# Substitutions in a nanobody against a DUF4406 protein

The target is a DUF4406 domain-containing protein from Megasphaera.

Target sequence: MLMVYVSHPWGGKRGNEINADEETTKLQLDYDDVVFVSPIHAIRTGGYNKVDYVDGLAYAIELMRRCDIVYVAPGWRESTGCRAEVEEARRKNIPIVTNRQQLEEQLERTCELTSKMYYQPIRRQYVWNLLEEIGGYHA

Starting nanobody, numbered sequentially: QVQLVESGGGLVQPGRSLRLSCAASGYTTNPFYMAWYRQAPGKQRELVASIFDDGDTEYADSVKGRFTISRDNGKNTVYLQMNSLKPEDTAVYYCNVQGTPYWGQGTQVTVSS

Every structure and binding effect described here is predicted by computation rather than measured.

## Mutant 1

The nanobody's CDR3 residue G99 only grazes target loop residues N93, I94 and P95. What does G to E at position 99 do?

Prediction: A large predicted loss, so the starting nanobody remains the working design. No reliable binding arrangement emerges, perhaps because glutamate brings a charge against a partly nonpolar surface.

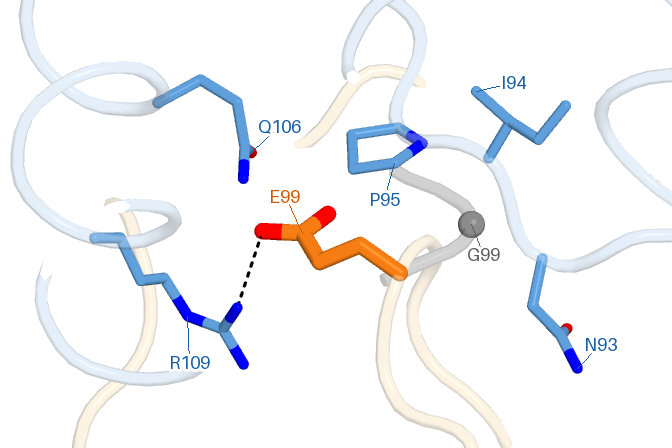
G to E at position 99, with the old residue gray, the new one orange and target residues, including N93, I94 and P95, blue. Here and below, any dashes link polar atoms that lie close in one sampled model; the description keeps to bonds found in a majority of the models.

## Mutant 2

What about G to F at position 99, beside the same target loop?

Prediction: Predicted affinity is higher, and this becomes the working design. F99 rests against target V86, A89, R90 and I96, and its backbone hydrogen-bonds to N93. Several hydrogen bonds shift elsewhere, but the gain probably comes from filling a hydrophobic hollow that glycine leaves empty.

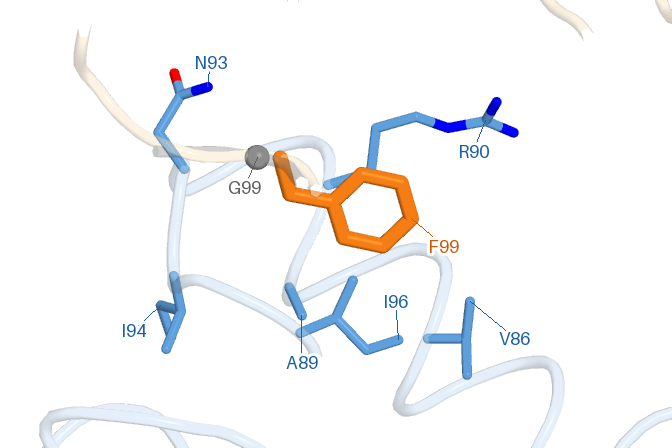
G to F at position 99, with target V86, A89, R90 and I96.

## Mutant 3

In CDR1, T29 contacts target Q101 and hydrogen-bonds to E105. In CDR3, Q98 hydrogen-bonds to target I96 and Q102, while T100 meets target N93 and P95. What follows from T to S at position 29, Q to D at position 98 and T to N at position 100?

Prediction: The mutant comes out ahead in the prediction, and all three substitutions join the working design. S29 keeps threonine's contacts, and D98 retains only the backbone pairing with target I96. N100 stays against target P95 and trades the N93 hydrogen bond for one to Q106, which loses its bond to nanobody Y102. The new bond may help, but no substitution can be credited alone.

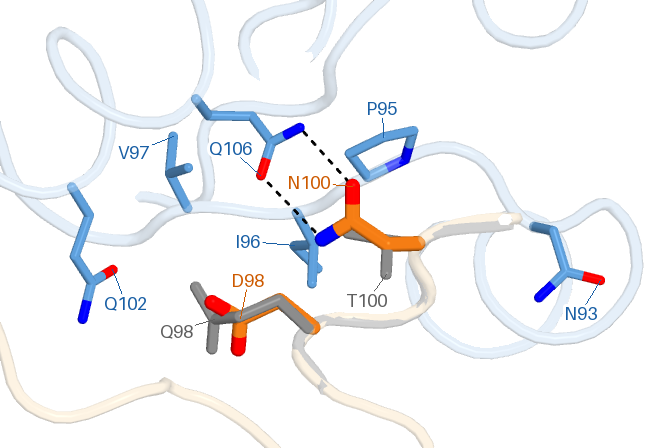
Q to D at position 98 and T to N at position 100, with target P95, I96 and Q106.

## Mutant 4

CDR2 residue E58 forms a salt bridge with target R90, D98 pairs with the target's I96 backbone, and F99 fills the hollow. How do E to D at position 58, D to Q at position 98 and F to G at position 99 fare?

Prediction: Together they are predicted to destabilize the complex greatly, and are dropped. D58 keeps the salt bridge but sits near target E87, another negative charge. Q98 keeps the backbone pairing, while G99 makes little contact. Losing the ring is probably the main cost, given its benefit in mutant 2.

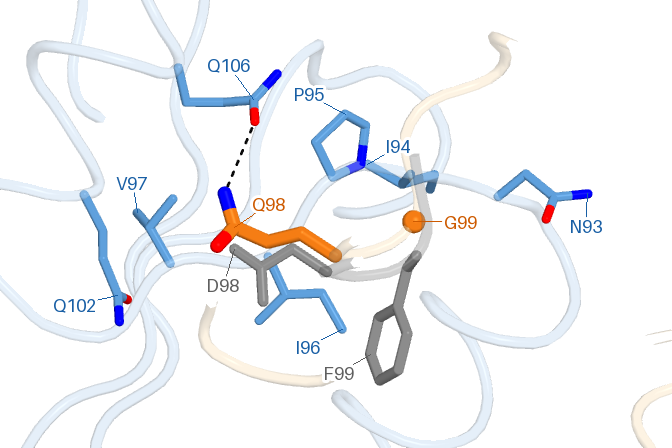
F to G at position 99 and D to Q at position 98, with target N93, P95, I96 and Q106.

## Mutant 5

CDR2 residue D56 lies against target R77 and forms a salt bridge with it. Does D to Q at position 56 matter?

Prediction: Predicted affinity is about the same, and D56 stays. Glutamine still leans on R77 and hydrogen-bonds to it, which may make up for the missing charge.

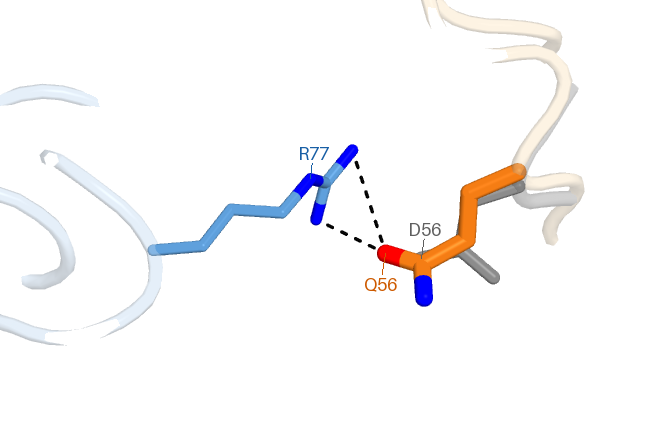
D to Q at position 56, with target R77.

## Mutant 6

N30, in CDR1, hydrogen-bonds through its backbone to target Q102. What is the effect of N to T at position 30?

Prediction: The two designs are roughly level in the prediction, so N30 remains. Threonine makes the same backbone bond, which presumably depends little on the side chain.

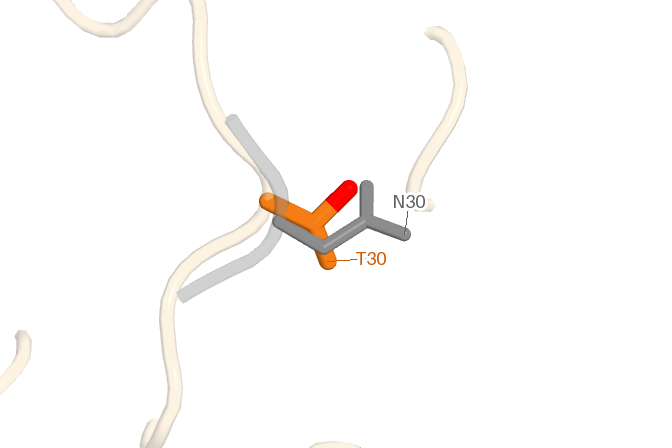
N to T at position 30, with no target residue near enough to show.

## Mutant 7

Y102, in CDR3, rests on target L113. What happens with Y to M at position 102?

Prediction: There is little predicted change, and the working design keeps Y102. Methionine finds no lasting contact with the target, suggesting that touching L113 contributes little.

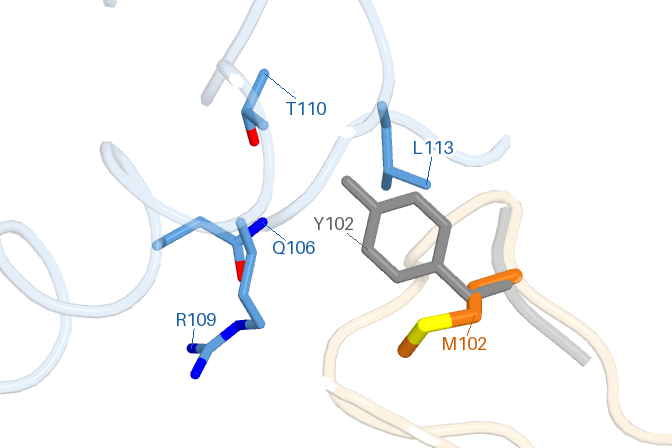
Y to M at position 102, with target Q106, R109 and L113.

## Mutant 8

CDR1 residue Y27 lies along target R109. How does Y to R at position 27 compare?

Prediction: Predicted affinity hardly moves, and Y27 is retained. R27 puts a positive charge near target R109, while nanobody S29 gains contact with target Q102. Water may screen the repulsion, or the added contact may offset it.

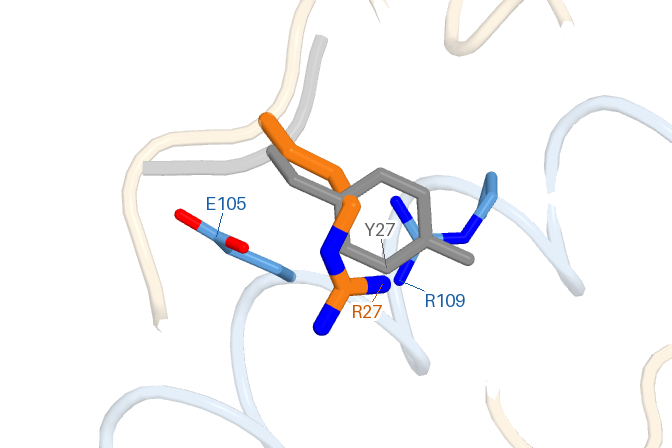
Y to R at position 27, with target E105 and R109.

## Mutant 9

The nanobody's S29 meets target Q101 and E105, its E58 pairs with target R90, and its F99 occupies the hollow. What comes of S to T at position 29, E to D at position 58 and F to G at position 99?

Prediction: The mutant falls far behind in the prediction and is set aside. It has no dependable placement on the target. As in mutant 4, the emptied hollow is the likeliest cause, though both mutants also carry D58.

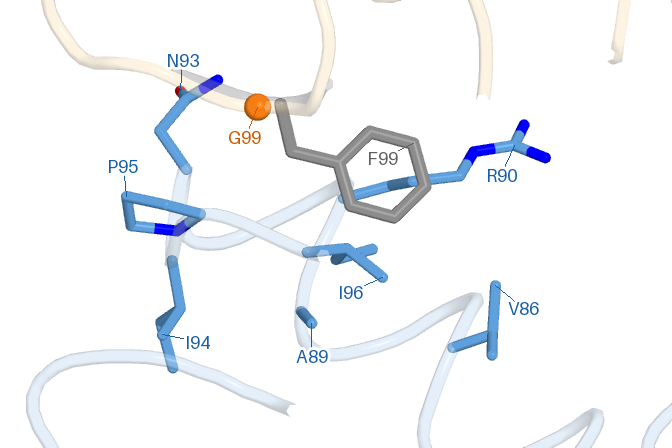
F to G at position 99, with target V86, A89, R90 and I96.

## Mutant 10

The nanobody's D98 bonds backbone to backbone with target I96. What does D to V at position 98 bring?

Prediction: Predicted affinity is much lower, so D98 stays. V98 only brushes the target and loses the backbone bond, while neighboring N100 loses target P95 and Q106. New contacts from nanobody D53 and F99 do not compensate. Valine branches close to the backbone and may distort CDR3 in a way that aspartate and glutamine do not.

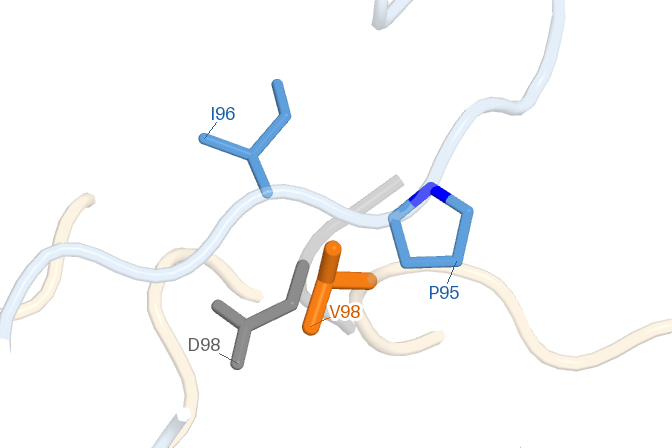
D to V at position 98, with target P95 and I96.

## Mutant 11

CDR2 residue D54 forms a salt bridge with target R77. How does the complex respond to D to Y at position 54?

Prediction: The predicted loss is large, and D54 is kept. No trustworthy bound structure results. Tyrosine removes the negative charge and adds bulk, and either could be responsible.

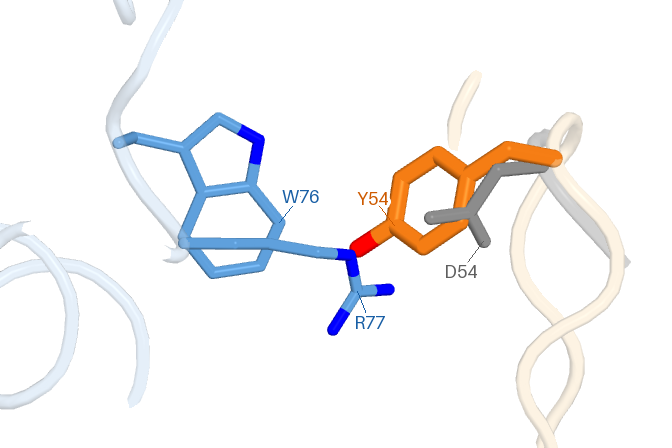
D to Y at position 54, overlaid on the working design's pose, with target W76 and R77.

## Mutant 12

CDR1 residue F32 sits against target W76, I96 and T98. In CDR3, F99 fills the hollow and N100 meets target P95 and Q106. What about F to W at position 32, F to L at position 99 and N to Y at position 100?

Prediction: This set is predicted to destabilize the complex severely and is not adopted. The nanobody's placement becomes uncertain. W32 and Y100 may crowd the interface, and L99 may fill the hollow less fully, but these effects cannot be separated.

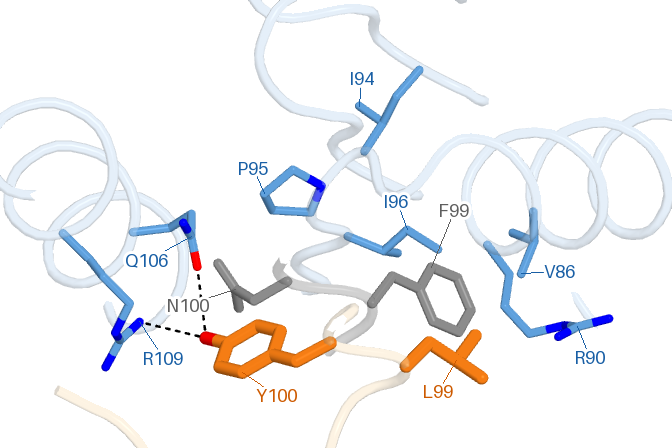
F to L at position 99 and N to Y at position 100, with target V86, R90, P95 and I96.

## Mutant 13

The nanobody's Y102 contacts target L113. Does Y to V at position 102 make a difference?

Prediction: Modelled binding is essentially unchanged, and Y102 stays. Valine also reaches L113. Together with the methionine result, this suggests that the position needs no aromatic ring.

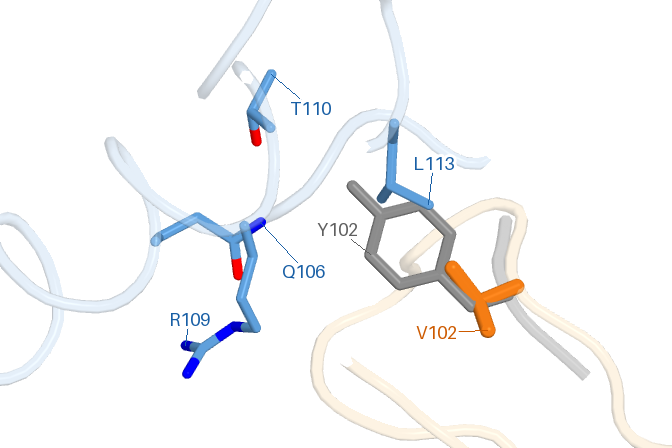
Y to V at position 102, with target R109, T110 and L113.

## Mutant 14

In CDR1, G26 skims target R109 and F32 contacts target W76, I96 and T98. CDR2 residue F52 also rests on W76. What results from G to A at position 26, F to Y at position 32 and F to E at position 52?

Prediction: Predicted affinity is far lower, and none is carried forward. No clear binding geometry remains. Adding a hydroxyl and a charge around target W76 plausibly spoils nonpolar packing, although A26 could also contribute.

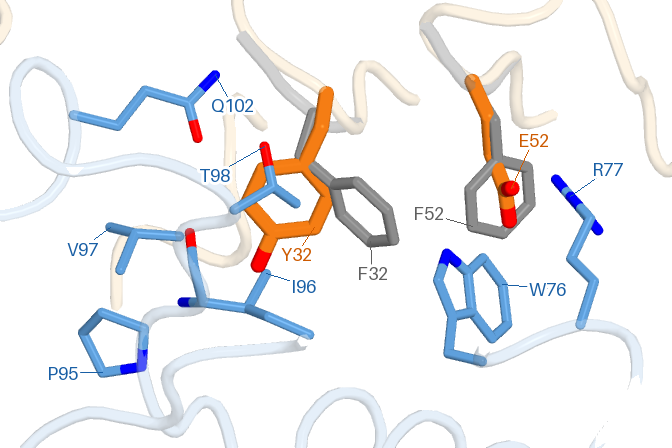
F to Y at position 32 and F to E at position 52, overlaid on the working design's pose, with target W76, R77 and I96.

## Mutant 15

The nanobody's G26 lies near target R109, its F32 on the target's W76 patch, and its Y102 on target L113. How do G to S at position 26, F to M at position 32 and Y to F at position 102 fare?

Prediction: They come out far behind in the prediction and are discarded. The mutant lacks a convincing fit to the target. Since position 102 tolerates other substitutions, the likelier cause is losing the F32 ring or the backbone freedom of G26.

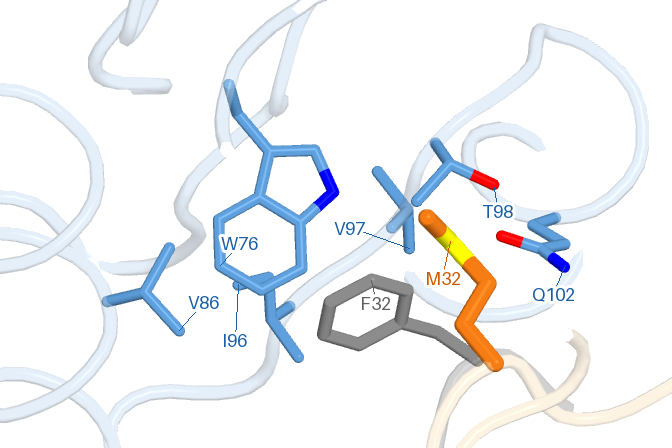
F to M at position 32, overlaid on the working design's pose, with target W76, I96 and T98.

## Mutant 16

CDR3 residue D98 pairs with the backbone of target I96. What does D to P at position 98 do?

Prediction: It gives a large predicted loss, leaving the working design as it is. The complex cannot be modelled with confidence. Proline lacks an amide hydrogen and restricts the backbone, so it probably disrupts the pairing.

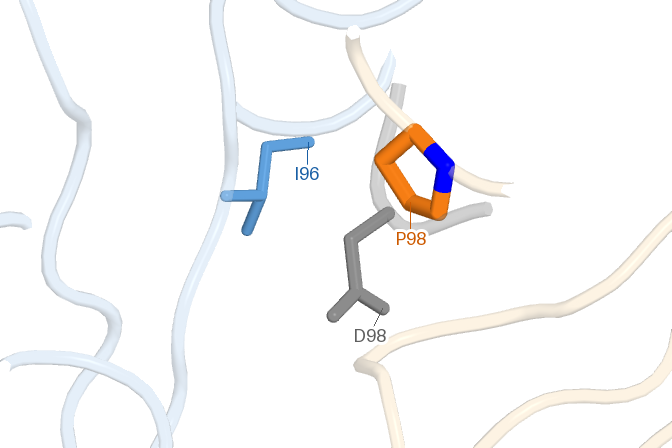
D to P at position 98, with target I96.

## Mutant 17

The ring of CDR2 residue F52 lies against target W76. What follows from F to I at position 52?

Prediction: The substitution is predicted to destabilize the complex strongly, and F52 remains. No well-defined binding mode appears. Isoleucine is also hydrophobic, so the size or flat face of the ring seems to matter.

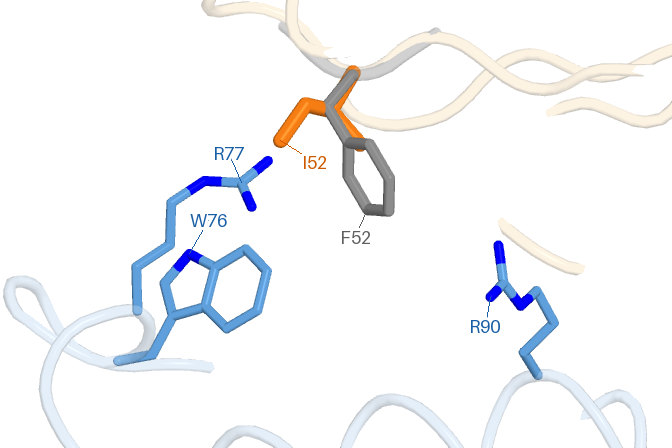
F to I at position 52, overlaid on the working design's pose, with target W76, R77 and R90.

## What does this target want from a binder?

The best design is mutant 3, with a confidently modelled interface and a large predicted gain over the start. It carries T to S at position 29, Q to D at position 98, G to F at position 99 and T to N at position 100.

Final sequence: QVQLVESGGGLVQPGRSLRLSCAASGYTSNPFYMAWYRQAPGKQRELVASIFDDGDTEYADSVKGRFTISRDNGKNTVYLQMNSLKPEDTAVYYCNVDFNPYWGQGTQVTVSS

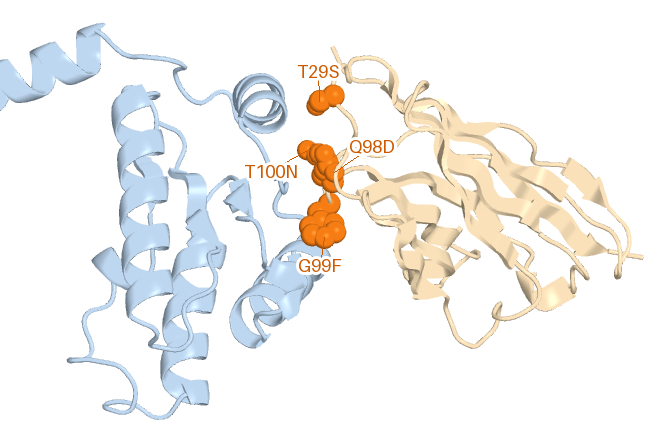
The final complex, with the target pale blue, the nanobody pale orange and side chains that differ from the start as orange spheres.

The predictions favor phenylalanine at nanobody position 99, among target V86, A89, R90 and I96, and at position 52, against target W76. Nanobody F32 probably matters too, though it is never changed alone. Position 98 suits a residue that preserves backbone pairing with target I96, as aspartate and glutamine do.

Around this core, the favored design offers D54 to target R77 and E58 to target R90, with hydrogen bonds from T28 and S29 to target E105 and from N100 to target Q106. Of these, only D54 is tested alone. Nanobody positions 27, 30, 56 and 102 tolerate the single substitutions tried.

The predictions argue against glycine or glutamate at position 99, valine or proline at 98, tyrosine at 54, and giving up the aromatic ring at 52.